Shaping a nanobody against a YjbQ family protein

The surface this nanobody covers on its target, a bacterial YjbQ family protein, runs from an exposed strand edge across a helix to loops that present an alanine and a tryptophan. It offers backbone to pair with, greasy patches to cover and several charged side chains. All structures and binding outcomes here are computer predictions, and none has been measured.

The target sequence is: MEVVRLKSSKKIELIEITAKVFEFTRNYPEAKAVLIYVPHTTAGVLINENADPDVKRDLEAYLEQAVPKLPFRHLEGNSPAHVLSSLIGVSLSIPLEKGKPVLGTWQGIYFAEFDGPRERKVYLTVL

The starting nanobody is: EVQLVESGGGVVQPGGSLRLSCAASGFTDDLFYMYWYRQAAGIERELIASIDFADIPAYVDSVKGRFTISRDNSENTMYLQMNSLRAEDTGLYYCTAKIFLFDGDIITGVSFYWGQGTLVTVSS

Predicted complex (target, then binder):
């Protein structure tokens, strides 16, 4: 199991980890899949376009406004981050071929910060 | 101090071919993406082709089958072979690189670097 460390600089931020995932998986040419797990309740992981930086910017802008104002009871005041973590999800399983993640055209793997800035972890393991 | 220098642009008739080059320097690791973008006058730039760190190419539909991206690892140079050129391919063509950013071993983001562009004109 590999631990990838990240540092977010904004409240909502997508940080591409595709290269780190491949750096890990290329050591396991016979593995069938990689499991990517975010051990946080206010962060997540997703796949989306990684070629045009405006796609990332638009996603971040949408996520900043995605959670309606509700009378949240959580005293820390970060309920929108918990909502986004639940909606986006905290894990991905991606097929591997000869140690390479089988990604479609311009797909990238993003760690999603919903309550930054923070130092975060992502766990990688092969199956 | 990543530097990207494009060359190979010019004037060509419809149906013709050009090969663009992008000479890259200043990279400190091998885990980066390279792209070709183009920009017609009065329009936002558009991504047309990419090559990832495993040398897998990808293209937009409008150039697929006509353009081929490749990389010469010995010269650290990326190419775009453009065949069957059309008037709508006219524009300024940019080479870009996406580099992953670190603070020690910690990932902090990515940075895009851009060349100055090389002009391609397709006209009768």
């Amino acid at each position: 199991m590999e631990v990838v460390r990240l540092k977010s600089s904004k409240k909502i931020e997508l940080i591409e980890i595709t290269a780190k995932v491949f750096e890990f998986t290329r050591n396991y040419p016979e593995a069938k899949a990689v499991l990517i797990y975010v051990p946080h309740t206010t962060a997540g992981v997703l796949i989306n376009e990684n070629a045009d930086p405006d796609v990332k910017r638009d996603l971040e802008a949408y996520l900043e406004q995605a959670v309606p104002k509700l009378p949240f009871r959580h005293l820390e005041g970060n309920s929108p981050a918990h909502v986004l973590s639940s909606l986006i999800g905290v894990s991905l399983s991606i097929p591997l071929e000869k140690g390479k993640p089988v990604l479609g055209t311009w797909q990238g793997i993003y760690f999603a910060e919903f309550d930054g800035p923070r130092e975060r972890k992502v766990y990688l393991t092969v199956l | 101090e990543v530097q990207l220098v494009e060359s190979g642009g010019g004037v060509v008739q419809p149906g013709g071919s050009l090969r663009l080059s992008c000479a890259a320097s200043g990279f400190t690791d091998d885990l980066f993406y390279m792209y070709w973008y183009r920009q017609a006058a009065g329009i936002e730039r558009e991504l047309i082709a990419s090559i990832d760190f495993a040398d897998i190419p990808a293209y937009v539909d409008s150039v697929k089958g006509r353009f081929t991206i490749s990389r010469d690892n010995s010269e650290n140079t990326m190419y775009l072979q453009m065949n069957s050129l059309r008037a709508e391919d006219t524009g300024l063509y940019y080479c870009t690189a996406k580099i992953f950013l670190f603070d020690g071993d910690i990932i902090t983001g990515v940075s895009f670097y851009w060349g100055q562009g090389t002009l391609v004109t397709v006209s009768s």

Numbering runs sequentially along each chain and follows no antibody scheme. At the start, the nanobody's long CDR3 loop pairs with target Arg5 and Lys7, and its Lys98 forms a salt bridge with target Glu16. CDR1 reaches target Asn50 and Ala51, while CDR2 and framework residues surround target Trp106. Every swap is in the nanobody, and each variant is built on, and compared with, the best design so far.

Would changing Phe112 to Trp leave binding unaffected? No, predicted binding rises. In CDR3, the phenylalanine rests against target Pro53, whereas tryptophan covers both Pro53 and Ala51. The broader ring probably buries more of this small nonpolar patch, and the swap is kept.

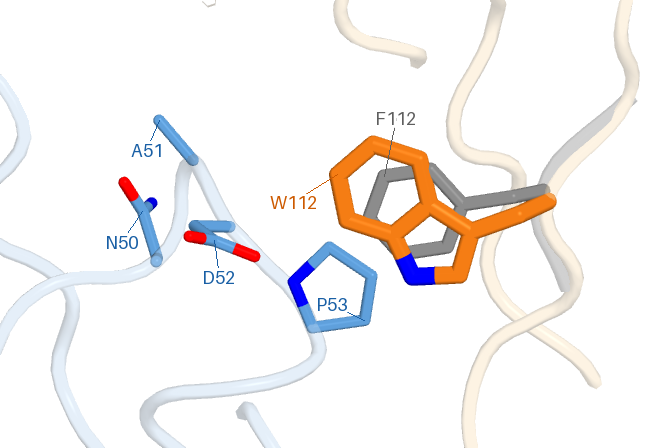
Phe112 to Trp, with the old side chain in gray, the new one in orange and target residues, including Ala51 and Pro53, in blue. The close-ups each come from a single predicted structure, whose polar contacts are dashed; only those that persist from model to model count as bonds in the text.

Which way does binding move with Leu31 to Val? The prediction stays about flat. This CDR1 leucine lies against target Glu23, and the shorter valine makes no lasting contact. That touch seems to be worth little, and Leu31 stays.

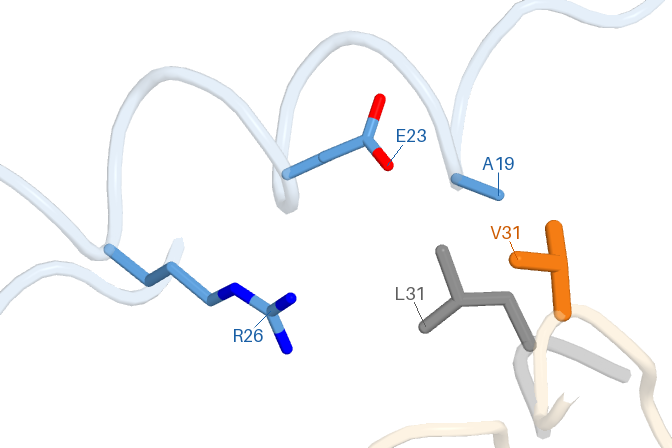
Leu31 to Val, near target Ala19, Glu23 and Arg26.

Do Ala58 to Asn, Ile107 to Leu and Gly109 to Ser make a stronger binder or a weaker one? A weaker one, by prediction. In CDR2, Asn58 keeps the contact with target Trp106 and adds a hydrogen bond to Thr105. In CDR3, Leu107 preserves the backbone pairing but trades target Val4, Ile17 and Lys20 for Ile15, which Ser109 no longer grazes. The loss cannot be assigned to one swap, and the set is dropped.

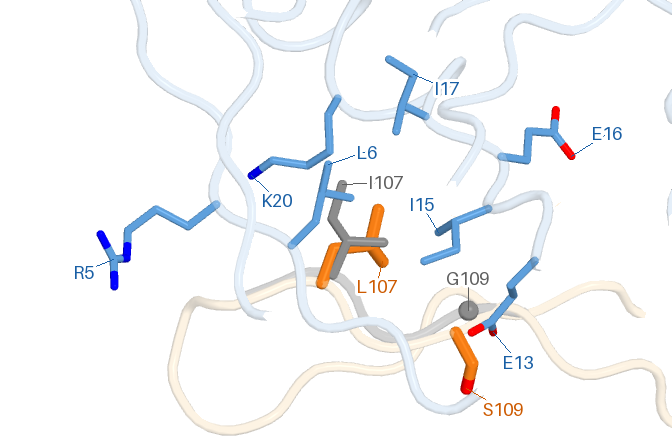
Ile107 to Leu and Gly109 to Ser, with target Arg5, Leu6, Ile15 and Lys20.

Is binding indifferent to Phe100 to Tyr, Thr108 to Leu and Gly109 to Ser, all in CDR3? No, it is predicted to rise. Tyr100 still lies against target Glu16 and Ala19 and now hydrogen bonds to their backbone. Leu108 settles on target Lys7, which threonine only brushed, while Ser109 has no steady partner. Nearby, nanobody Tyr33 moves its hydrogen bond from target Asn50 to Glu16. The added hydroxyl and better cover for the lysine's hydrocarbon stem are both plausible causes, and all three swaps carry forward.

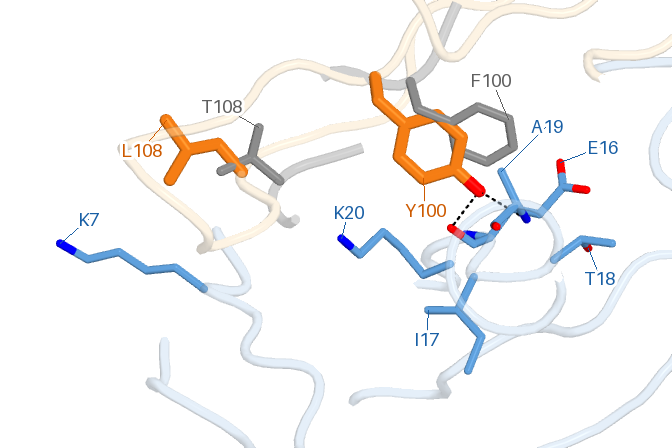
Phe100 to Tyr and Thr108 to Leu, with target Lys7, Glu16 and Ala19.

Where does binding go with Tyr35 to Arg, Phe53 to Tyr and Tyr100 to His? Sharply downward, in the prediction. Beforehand, Tyr35 in CDR1 holds target Asn50 and Ala51, Phe53 in CDR2 covers target Thr18, Ala19 and Phe22, and Tyr100 bonds to the target backbone. The variant cannot be placed reliably on the target, so there are no new contacts to interpret. It is discarded.

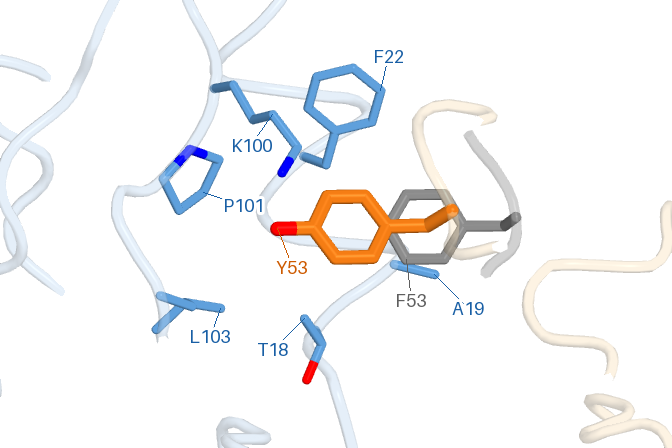
Phe53 to Tyr, near target Thr18, Ala19 and Phe22.

Is a variant with Asp29 to Ser, Asp103 to Glu and Ile107 to Leu stronger or weaker? It is a stronger predicted binder, and all three swaps are kept. Position 29 in CDR1 has no stable contact either way, and Glu103 in CDR3 just reaches target Lys7. Leu107 retains the strand pairing and target Leu6 while exchanging Lys20 for Ile15. Nanobody Tyr33 regains target Asn50, and Tyr100 gains target Ile17 but loses its bond to Glu16.

No single cause stands out. Still, Leu107 and Ser109 have now each appeared in an improved design, which casts suspicion on Asn58 in the earlier loss.

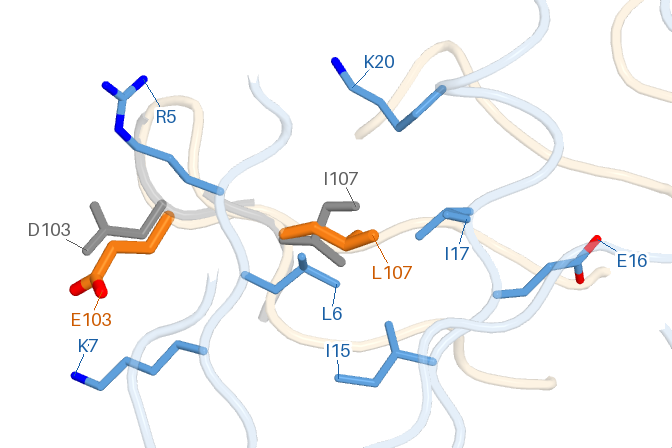
Ile107 to Leu and Asp103 to Glu, with target Arg5, Leu6, Lys7 and Ile15.

Would binding hold steady through Ile56 to Leu, Leu107 to Gly and Leu108 to Phe? No, computed binding drops steeply. Position 56 in CDR2 skims target Lys100 either way. Gly107 loses the backbone bonds to target Arg5 and Lys7, and Phe108 leaves Lys7 for target Leu6, Ile15 and Lys20. Flexible glycine may loosen the paired strand in a way that replacement packing cannot repair.

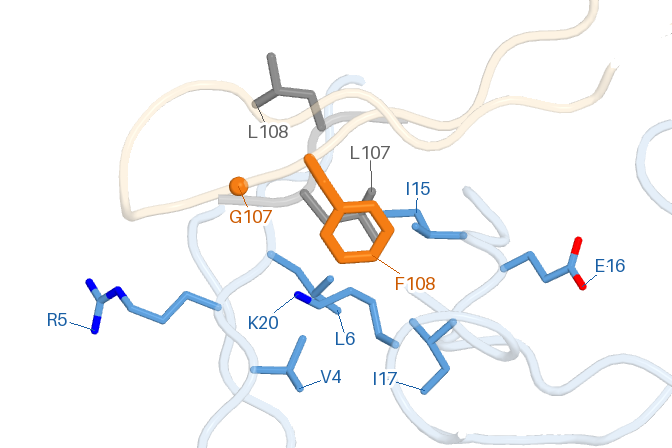
Leu108 to Phe and Leu107 to Gly, with target Arg5, Leu6, Ile15 and Lys20.

In which direction does Ile106 to Val push binding? In neither, as the prediction is about level. Both CDR3 side chains lie along target Arg5 and Leu6, and valine also meets Lys7. Either branched, nonpolar residue seems adequate, so Ile106 remains.

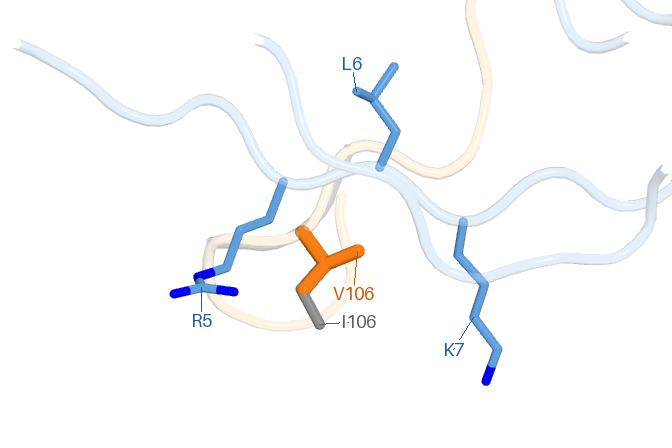
Ile106 to Val, beside target Arg5, Leu6 and Lys7.

Does Ser50 to Val give a stronger binder or a weaker one? Neither, since the two are predicted to bind about equally. This CDR2 serine both touches and hydrogen bonds to target Trp106, while valine only touches it. The bond may matter little, or nonpolar contact may make up for it. Ser50 stays.

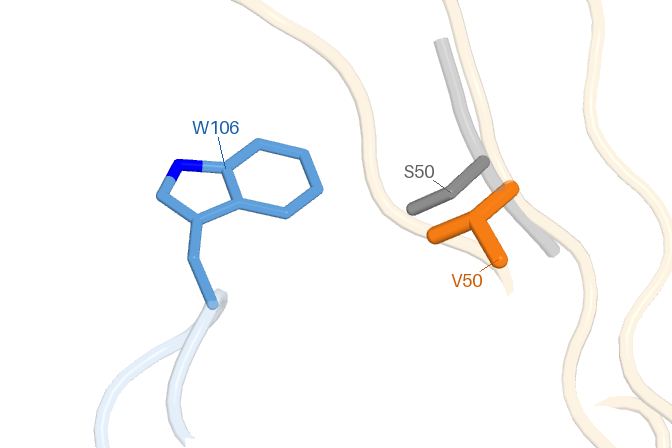
Ser50 to Val, beside target Trp106.

Is it true that Trp112 to His makes no difference? No, modelled binding falls. Histidine keeps target Pro53 but lets go of Ala51. As with the original phenylalanine, a smaller ring covers less, which supports the idea that this patch favors a broad one.

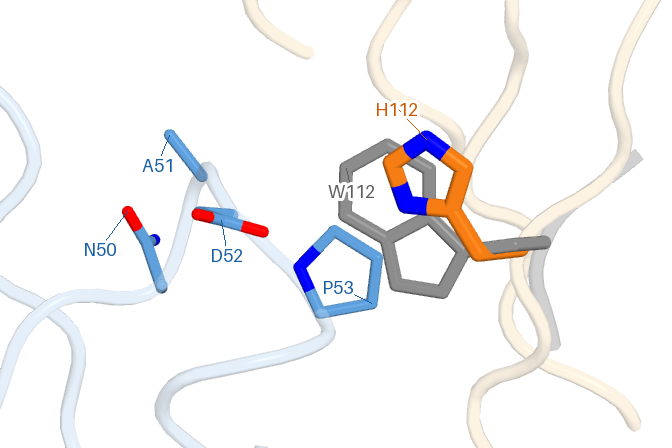
Trp112 to His, near target Ala51 and Pro53.

Does binding go up or down with Glu103 to Asp? It is predicted to stay essentially where it is. The shorter acid gives up a faint contact with target Lys7. Glu103 is retained, although this reversal suggests that it contributed little to the gain it arrived with.

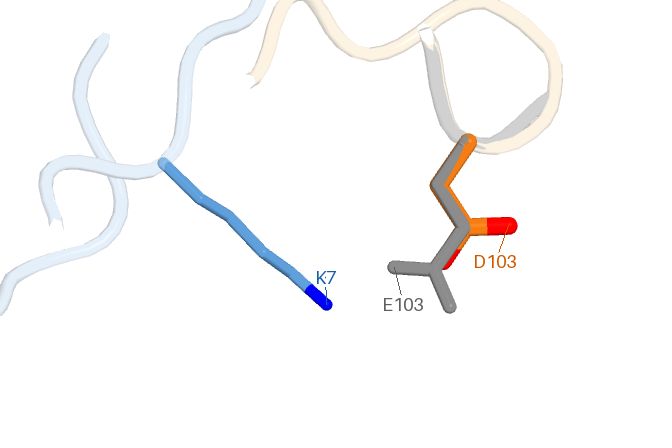
Glu103 to Asp, near target Lys7.

Which better describes Tyr100 to Phe, Leu108 to Thr and Trp112 to Phe together, stronger or weaker? Much weaker, by prediction. Phe100 lacks the hydroxyl that by now bonds to the backbone of target Thr18 and Ala19, and Thr108 hardly reaches target Lys7. Phe112 does touch both target Ala51 and Pro53 here, so reach alone may not explain tryptophan's advantage. All three reversals could share in the loss.

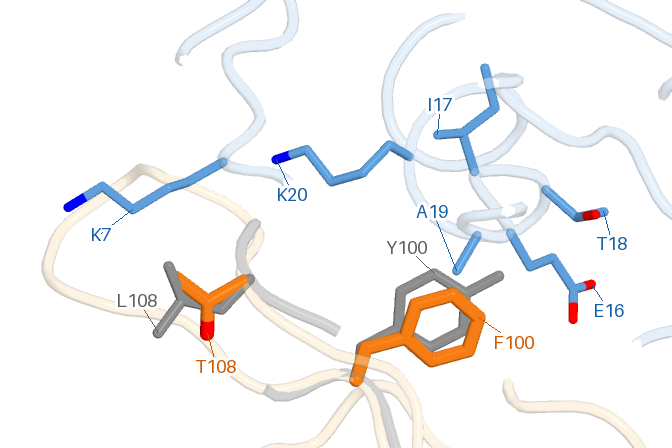
Tyr100 to Phe and Leu108 to Thr, with target Lys7, Thr18 and Ala19.

Would Phe53 to Pro, Asp105 to Leu and Leu107 to Val leave binding as it is? No, a large drop is predicted. Pro53 abandons target Ala19 and Phe22, and nanobody Tyr33 loses its bonds to target Glu16 and Asn50. In CDR3, position 105 stays marginal, and Val107 keeps the strand pairing while trading target Ile15 for Lys20. Taking the ring off the helix is a likely cost, though it is not tested alone.

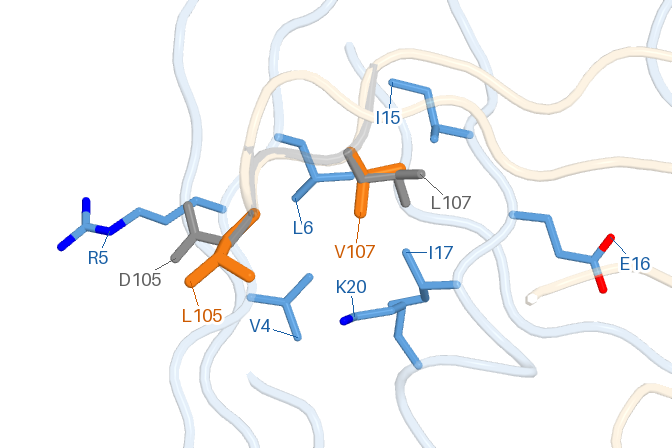
Leu107 to Val and Asp105 to Leu, with target Arg5, Leu6, Ile15 and Lys20.

Which way do Tyr33 to Phe, Val110 to Met and Trp112 to Leu send binding? Far downward, in the computed result. Without a hydroxyl, Phe33 cannot bond to target Glu16 and Asn50, and it leans on Thr18. Leu112 loses target Ala51, while Met110 in CDR3 touches target Glu16 as valine did. The changes at 33 and 112 look the more likely causes.

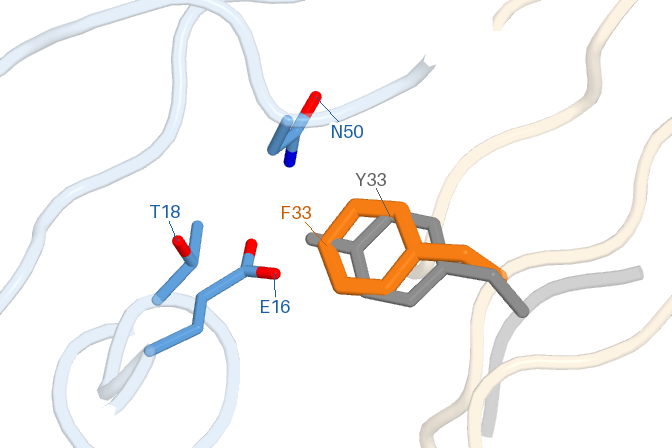
Tyr33 to Phe, with target Glu16, Thr18 and Asn50.

Is the nanobody a stronger or weaker binder with Leu107 to Trp? It is expected to be far weaker. The backbone pairing and the contact with target Leu6 survive, but the ring leaves Ile15 for target Val4, Ala19 and Lys20. Meanwhile, nanobody Tyr100, Phe102 and Val110 lose their packing against target Ile17, Lys20 and Glu16, respectively. The bulky ring appears to gain its contacts by displacing its neighbors.

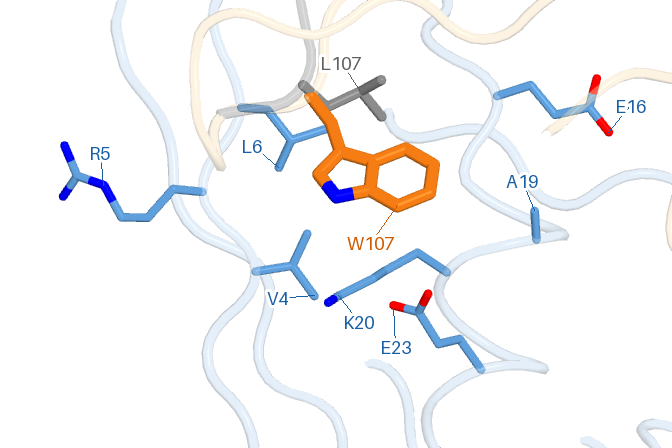
Leu107 to Trp, with target Val4, Leu6, Ala19 and Lys20.

Is binding unchanged by Ala54 to Trp, Ile106 to Tyr and Val110 to Arg? No, the prediction falls a long way. Yet Trp54 in CDR2 spreads over target Phe22, Lys100 and Pro101, Tyr106 adds a hydrogen bond to target Glu119, and Arg110 forms a salt bridge with target Glu16. Nanobody Tyr33 loses its bond to that glutamate, perhaps through competition, but the contacts do not really explain so large a drop.

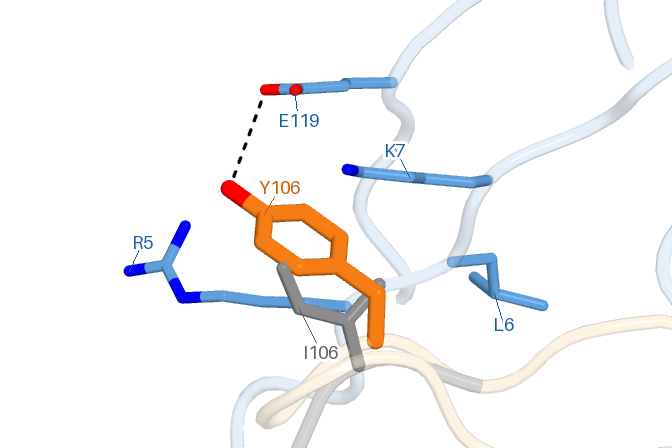
Ile106 to Tyr, with target Arg5, Leu6, Lys7 and Glu119.

Where do Ala58 to Lys, Tyr100 to Phe and Leu108 to Thr take binding? Steeply downward, as modelled. Lys58 adds hydrogen bonds to the backbone of target Leu103 and Gly104. However, Phe100 again forfeits its backbone bonds, Thr108 slips from target Lys7, and nanobody Tyr33 loses its polar partners. The same reversals at 100 and 108 appear in the earlier large loss, suggesting that at least one matters.

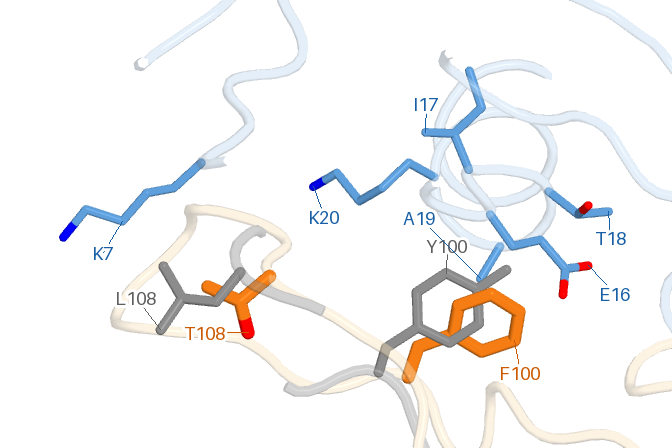
Tyr100 to Phe and Leu108 to Thr, near target Lys7, Glu16, Thr18 and Ala19.

Do Leu31 to Trp, Tyr100 to Leu and Leu108 to Asp strengthen the binder or weaken it? They are predicted to weaken it greatly. Trp31 touches target Ala19 and Glu23, as leucine does in the best design so far. Leu100 only skims target Glu16 and Ala19, and Asp108 makes no lasting contact with target Lys7 despite their opposite charges. This again points toward positions 100 and 108 without separating them.

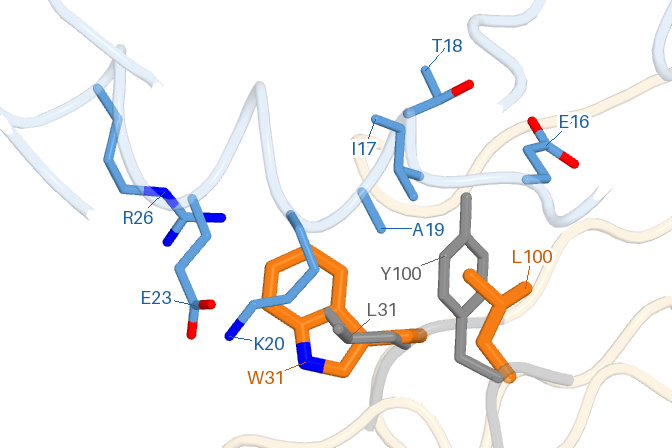
Tyr100 to Leu and Leu31 to Trp, with target Glu16, Ala19 and Glu23.

The best design overall combines Asp29 to Ser, Phe100 to Tyr, Asp103 to Glu, Ile107 to Leu, Thr108 to Leu, Gly109 to Ser and Phe112 to Trp. It is predicted to bind far better than the starting nanobody, with a confidently modelled interface.

Its sequence is: EVQLVESGGGVVQPGGSLRLSCAASGFTSDLFYMYWYRQAAGIERELIASIDFADIPAYVDSVKGRFTISRDNSENTMYLQMNSLRAEDTGLYYCTAKIYLFEGDILLSVSWYWGQGTLVTVSS

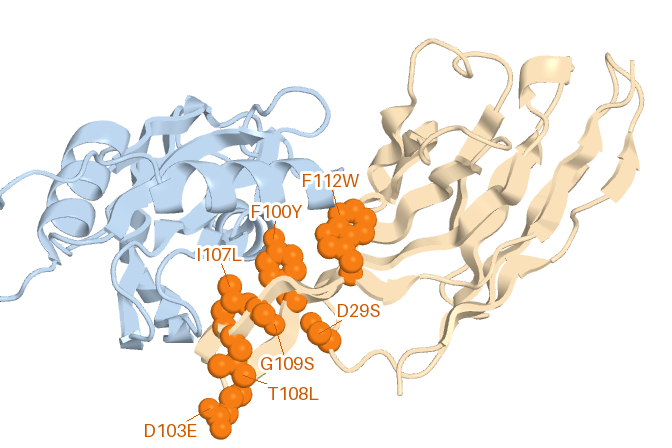
The whole final complex, with the target in pale blue, the nanobody in pale orange and side chains that differ from the start as orange spheres.

Against this target, the predictions favor a CDR3 that pairs its backbone with target Arg5 and Lys7 and carries a medium-sized aliphatic residue at 107. They favor tryptophan at 112, over target Ala51 and Pro53, which is the one gain traced to a single swap. Evidence from combined swaps also supports Tyr100 for bonding to the backbone at the start of the target helix, Leu108 against target Lys7, Tyr33 between target Glu16 and Asn50, and Phe53 over target Ala19 and Phe22. The nanobody's Lys98 salt bridge and its cradle around target Trp106 persist, though their worth is largely untested.

Nanobody positions 31, 50, 103 and 106 tolerate the modest swaps tried. The predictions disfavor tryptophan and probably glycine at 107, smaller side chains at 112, and combinations that strip the hydroxyl from Tyr33 or Tyr100 or the aromatic ring from position 53. They also argue against adding bulky side chains whose new contacts come at the expense of those already in place.